Biochemist: The target is the sodium ion specific ATP synthase epsilon chain from Acetobacterium.

Target sequence: MAETFRLKIIAPTGVFFDDDIERVVIRGIEGELAILAEHTPLTTNVAIGTFNIIFADKKKKNGTLLGGIATINPRETIILTDAAEWPEEIDIKRAQEAKERALKRIHDDKFDTARARAALERAIARINSKENV

Starting minibinder: DPNRVTREEVLEFAGRVMEAVAAAEGLSESQRDSILFLLYDLEDLAPPGFSVSLATVDQHIRDIGKVDPDIGAAAQRVLDEVR

Computed backbone of the complex, before any changes:
Amino acid sequence: MAETFRLKIIAPTGVFFDDDIERVVIRGIEGELAILAEHTPLTTNVAIGTFNIIFADKKKKNGTLLGGIATINPRETIILTDAAEWPEEIDIKRAQEAKERALKRIHDDKFDTARARAALERAIARINSKENV
Amino acid sequence: DPNRVTREEVLEFAGRVMEAVAAAEGLSESQRDSILFLLYDLEDLAPPGFSVSLATVDQHIRDIGKVDPDIGAAAQRVLDEVR
């Protein structure tokens, strides 16, 4: 039985996604978070990472979230994010180059390792989103 | 939105600052690479159809200035012109 809820993904530039879905998996602060209908109310941070949607008809969509906040209720979840991307919008060559630049910096004592780690997580999320198409 | 910098503005900003980095004399390879990383990082924060907060751009400019004050000042001027 395919019980559904409303998912909205909203950025400062507008609505990125707004539809009824069966399940979404996002990266939370303590790991993956699966959200289904009738989830208890929860407000939590969304980490940089992939998201994975399953519709009631078993079709799937995935993409990248560049951080944000999820407000989860039994019949509706709203994700406020700075940016989100579908796989077809991702330039894989640029993502691979960004990964390489970040890897060179993450071991450099003279560089801001926190920034390099964030850049690495963005690049990895983008590559993973593209490879799961 | 006066508190956001569009992707197009970010790309123009980064390109013009990269030109300034290329023209600068006296930058070490390490300094050049650090500034270029900051510019690429900024571009990657604004995928197509999105924007970057002005606060984030301002912090990147401050960090560029820590590497080289003259390039930091040039970056601020470029931001003012792009917007």

Structural biologist: All structures and binding changes here come from computational predictions, not measurements.

Biochemist: What does R4I do in the first round?

Structural biologist: It is predicted to bind more weakly than the starting design. Arg4, on the binder's first strand, rests against the target's Pro12, whereas isoleucine finds no lasting partner. The binder's Phe50 gains contact with target Asp82, apparently without making up the loss.

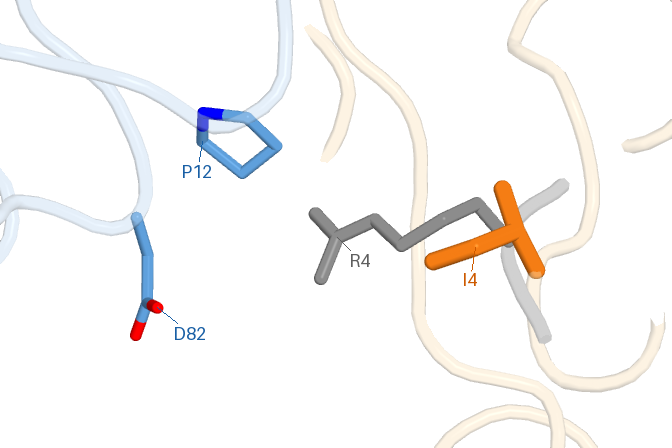
R4I, with the old side chain in gray, the new one in orange, and target Pro12 and Asp82 in blue. These views use one predicted model apiece and draw its polar contacts as dashes; the discussion ignores those that don't recur across predictions.

Biochemist: What about D41H, in the binder's second helix?

Structural biologist: Predicted binding is far weaker. Asp41 forms salt bridges with the target's Arg115 and Arg122, which a mostly neutral histidine probably cannot replace. The variant cannot be placed reliably on the target, so its own contacts are unknown.

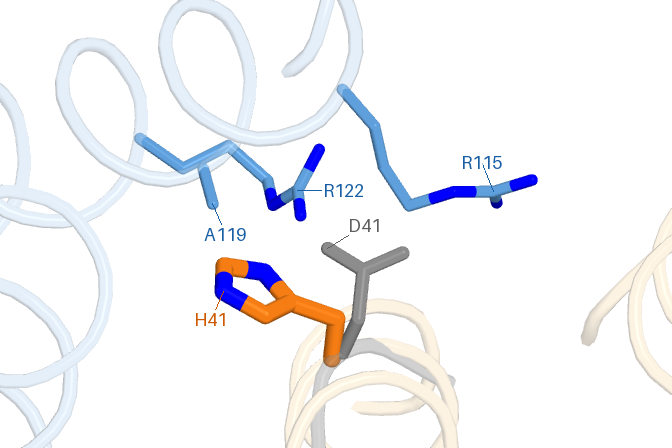
D41H laid onto the earlier design's pose, with target Arg115, Ala119 and Arg122.

Biochemist: And D44Y, a turn further along?

Structural biologist: This too is predicted to bind much more weakly. The binder's Asp44 pairs with target Arg94 and Arg101, while its backbone hydrogen-bonds to Arg126. No dependable arrangement emerges with tyrosine, and I infer that a bulky, uncharged ring suits this positive cluster poorly.

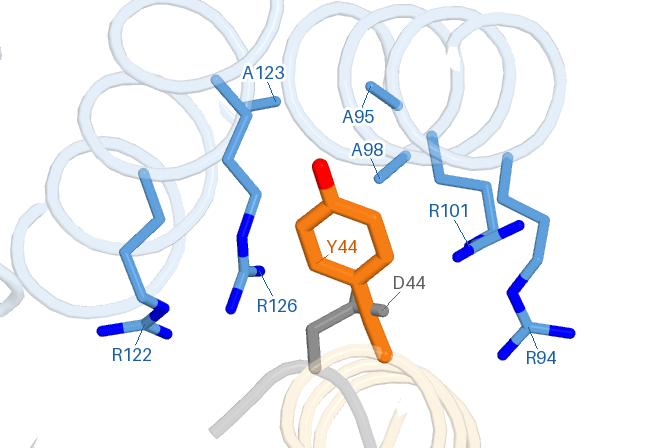
D44Y among target residues including Arg94, Arg101, Arg122 and Arg126.

Biochemist: How does the neighbouring mutation L45Q fare?

Structural biologist: It is predicted to bind more tightly and becomes the incumbent, the design that further mutations build on. Glutamine lies against the target's Arg122 as leucine did, and the binder's Phe37 gains contact with target Ala119. A flexible, polar amide may suit the edge of a charged arginine better than a hydrocarbon does.

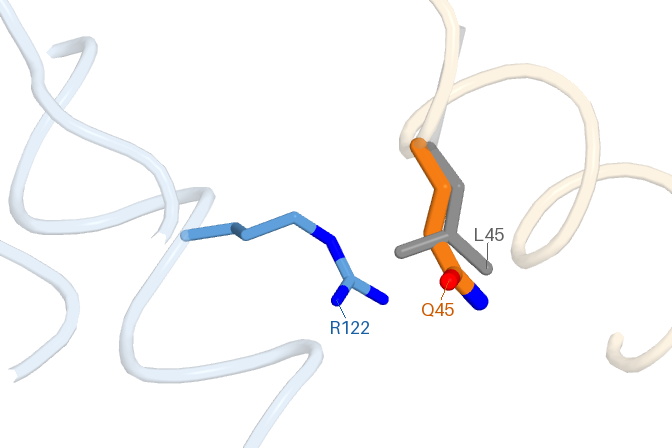
L45Q beside the target's Arg122.

Biochemist: What if that position then changes again, with Q45Y?

Structural biologist: Expected binding falls far below the incumbent's. Tyrosine still meets target Arg122, but the binder's Pro47 loses contact with target Leu66, and its Arg7 comes close to the target's likewise positive Arg94. Accommodating the ring may shift the binder unfavorably.

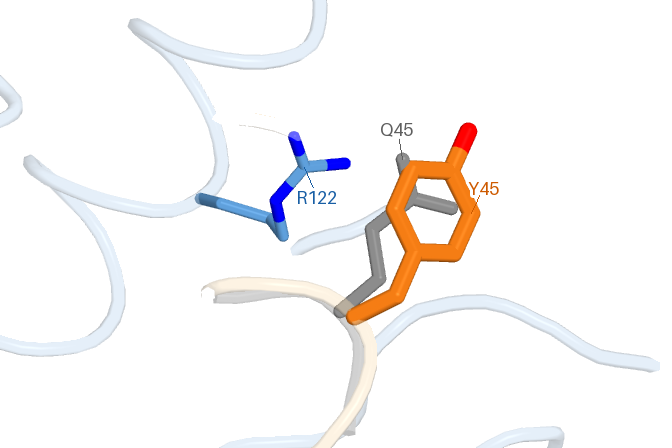
Q45Y with the target's Arg122.

Biochemist: What happens with D63W, in the binder's third helix?

Structural biologist: The variant is predicted to bind far more weakly. Asp63 makes a salt bridge with target Arg115, while tryptophan only leans against it, and the binder's Asp41 stops packing against that same arginine. Charge pairing seems to matter more here than a broad surface.

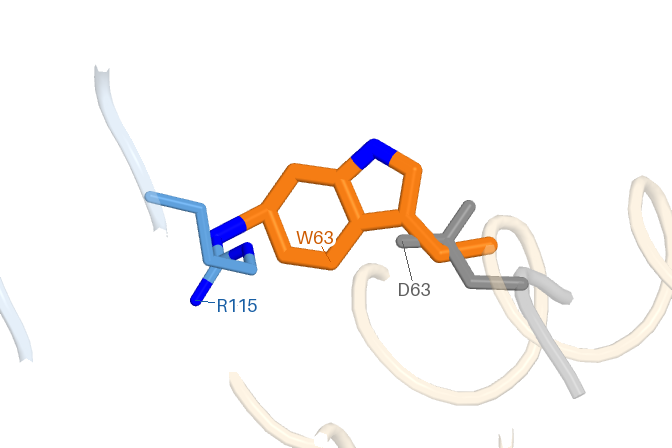
D63W next to the target's Arg115.

Biochemist: Back in the second helix, what does D44P give?

Structural biologist: Much weaker predicted binding, with no trustworthy placement on the target. Proline removes the charge that paired with target Arg94. It also lacks the amide hydrogen a helix relies on, so it may distort the backbone that reaches target Arg126.

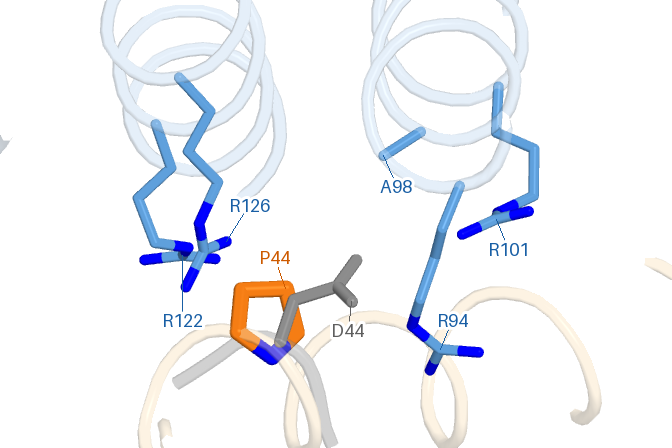
D44P superimposed on the earlier design's pose, near target Arg94, Arg101 and Arg126.

Biochemist: How about F50H, in the loop after that helix?

Structural biologist: Predicted binding is about the same, so the incumbent stays. The binder's Phe50 sits against target Ala11, Ala83 and Ala84. Histidine keeps the Ala83 contact and hydrogen-bonds to the backbone of Ala84, while binder Phe37 loses target Ala119. The new bond may roughly offset the lost packing.

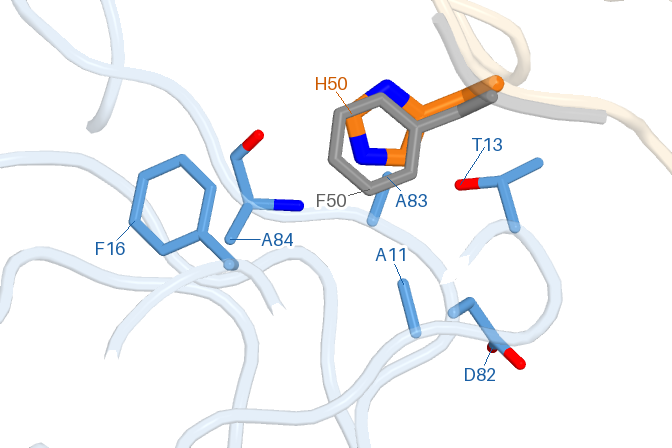
F50H near target residues including Ala11, Ala83 and Ala84.

Biochemist: And F50M at the same spot?

Structural biologist: With methionine the design is predicted to bind more tightly, making L45Q/F50M the incumbent. Met50 keeps phenylalanine's contacts with target Ala11, Ala83 and Ala84, and also reaches Phe16. Its flexible, nonpolar chain probably follows this hydrophobic patch more closely than a rigid ring can.

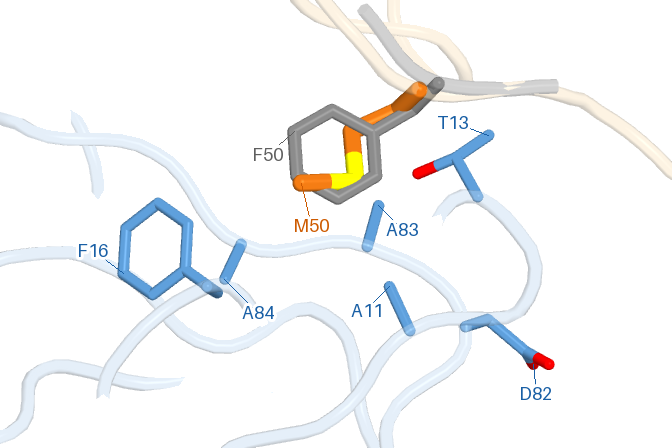
F50M with target residues including Ala11, Phe16, Ala83 and Ala84.

Biochemist: What comes of Q45E in the next round?

Structural biologist: It is predicted to bind more weakly. Where the binder's Gln45 rests on target Arg122, glutamate only grazes that residue, Leu66, Ala83 and Arg115, and forms no salt bridge. Binder His60 gains packing against target Arg115, but binder Asp63 approaches the target's Asp112, a possible repulsion. A nearby arginine does not guarantee that an added acid helps.

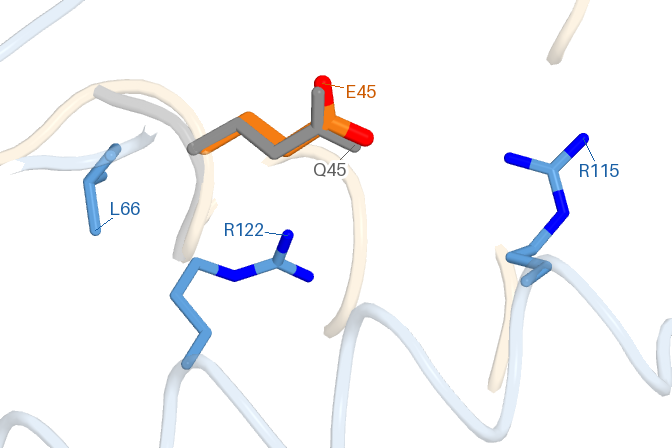
Q45E with the target's Leu66, Arg115 and Arg122.

Biochemist: What is the effect of S28T?

Structural biologist: Modelled binding is essentially unchanged, and the mutation is not kept. Neither serine nor threonine at this binder loop position makes a persistent contact with the target, which probably explains the indifference.

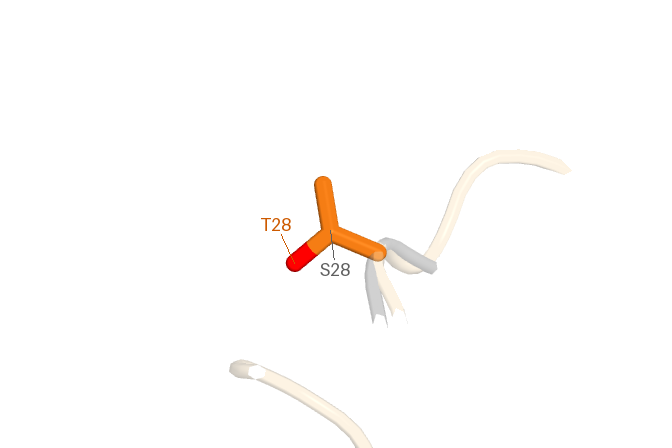
S28T, with no target residue close enough to be drawn.

Biochemist: And M50W?

Structural biologist: That design is predicted to bind far more weakly. Tryptophan retains methionine's partners, adds target Asp82 and hydrogen-bonds to the backbone of target Ala84. However, the backbone of binder Gly49 loses its hydrogen bond to target Thr13. The large ring may displace the loop, costing more than the extra contacts return.

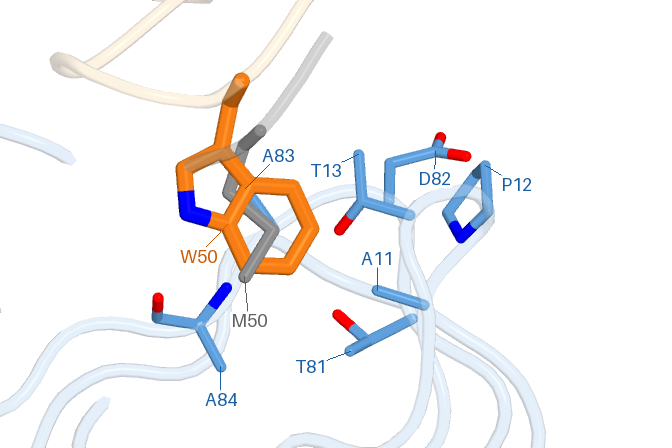
M50W among target residues including Ala11, Thr13, Asp82 and Ala84.

Biochemist: Returning to the binder's strand, how does R4V do?

Structural biologist: Binding is expected to be weaker than the incumbent's. Arginine's contact with target Pro12 disappears, and nothing steady replaces it. Like isoleucine, valine branches near the backbone and is probably too short to reach.

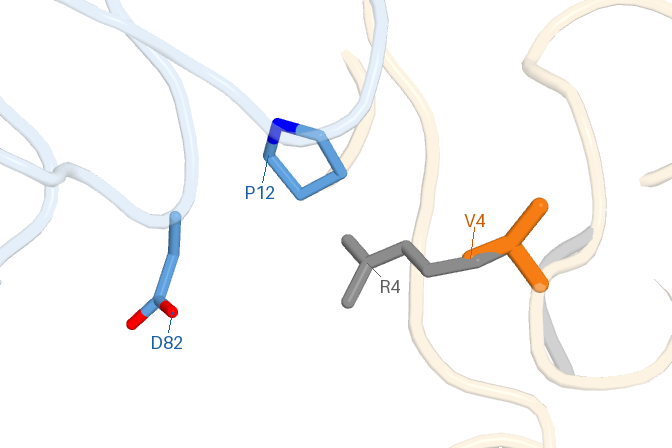
R4V near the target's Pro12 and Asp82.

Biochemist: What about R4M?

Structural biologist: It is also predicted to bind more weakly. Yet methionine preserves the contact with target Pro12, and binder His60 gains packing against target Arg115, so the contacts don't explain the result. Reach alone seems insufficient, and arginine's charged tip may contribute something.

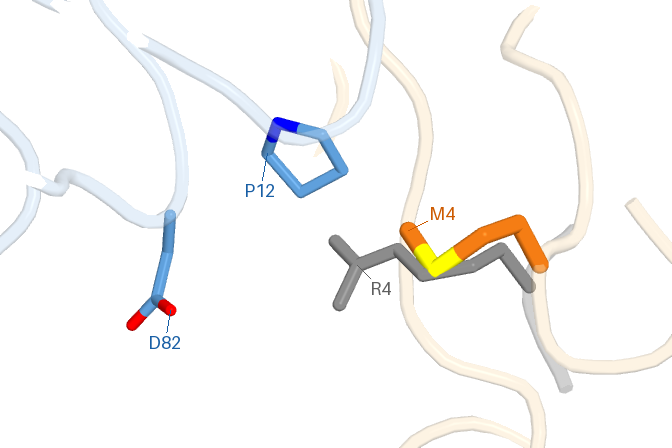
R4M alongside the target's Pro12 and Asp82.

Biochemist: How does D44L compare with the incumbent?

Structural biologist: The prediction is much weaker binding. In the incumbent, Asp44 has a salt bridge to target Arg94 and a backbone hydrogen bond to target Arg126; with leucine, the binder's placement is uncertain. Tyrosine, proline and leucine differ greatly in shape, which suggests the missing carboxylate as their shared problem.

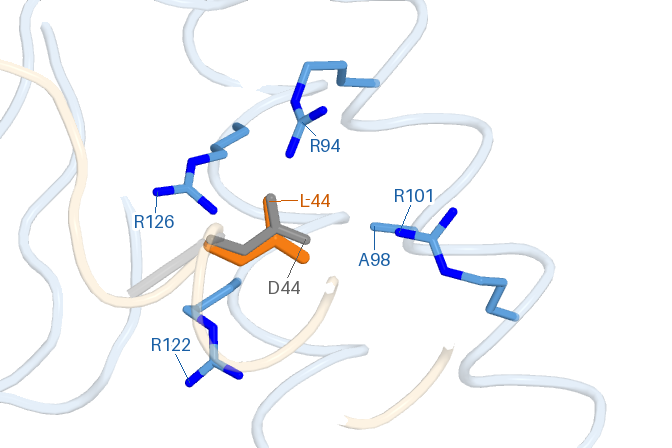
D44L overlaid on the earlier design's pose, with target residues including Arg94, Arg101 and Arg126.

Biochemist: And D33Y, earlier in that helix?

Structural biologist: It is predicted to bind far more weakly. The backbone of binder Asp33 hydrogen-bonds to target Arg105, and with tyrosine this gives way to simple packing. The aspartate's charge may help hold the arginine in position, although no salt bridge appears.

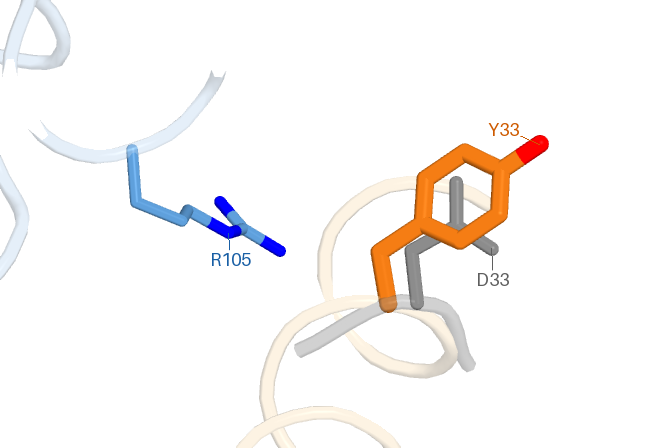
D33Y beside the target's Arg105.

Biochemist: Which design comes out best overall?

Structural biologist: L45Q/F50M, which has a confidently modelled interface and is predicted to bind more tightly than the starting design.

Final sequence: DPNRVTREEVLEFAGRVMEAVAAAEGLSESQRDSILFLLYDLEDQAPPGMSVSLATVDQHIRDIGKVDPDIGAAAQRVLDEVR

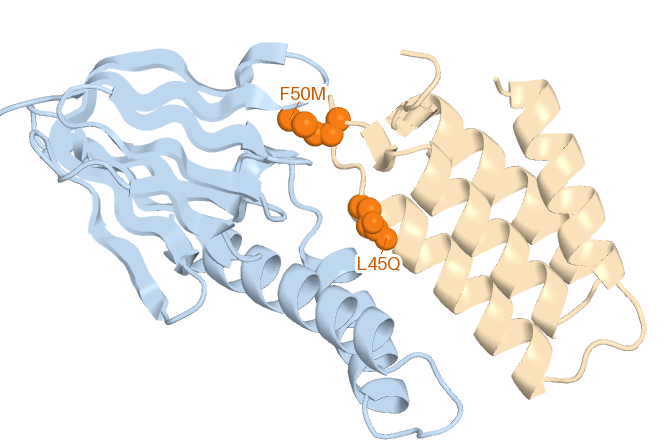
The final complex, with the target in pale blue, the binder in pale orange, and the binder's Gln45 and Met50 side chains as orange spheres.

Biochemist: So what does this target want from a binder?

Structural biologist: The predictions favor acidic side chains placed precisely against its arginine-rich helices. Binder Asp41 pairs with target Arg115 and Arg122, Asp44 with target Arg94, and Asp63 with target Arg115, while Asp33 offers its backbone to target Arg105. The binder's Phe37, Leu38 and Tyr40 add packing, and its Glu43 and His60 add polar contacts, though none of these five is varied.

Elsewhere on the binder, they favor arginine at position 4, a neutral amide at 45, and a flexible hydrophobic chain at 50 that leaves Gly49 bonded to target Thr13. They argue against replacing the interface aspartates with uncharged residues, putting nonpolar side chains at position 4, using glutamate or tyrosine at 45, or crowding position 50 with tryptophan.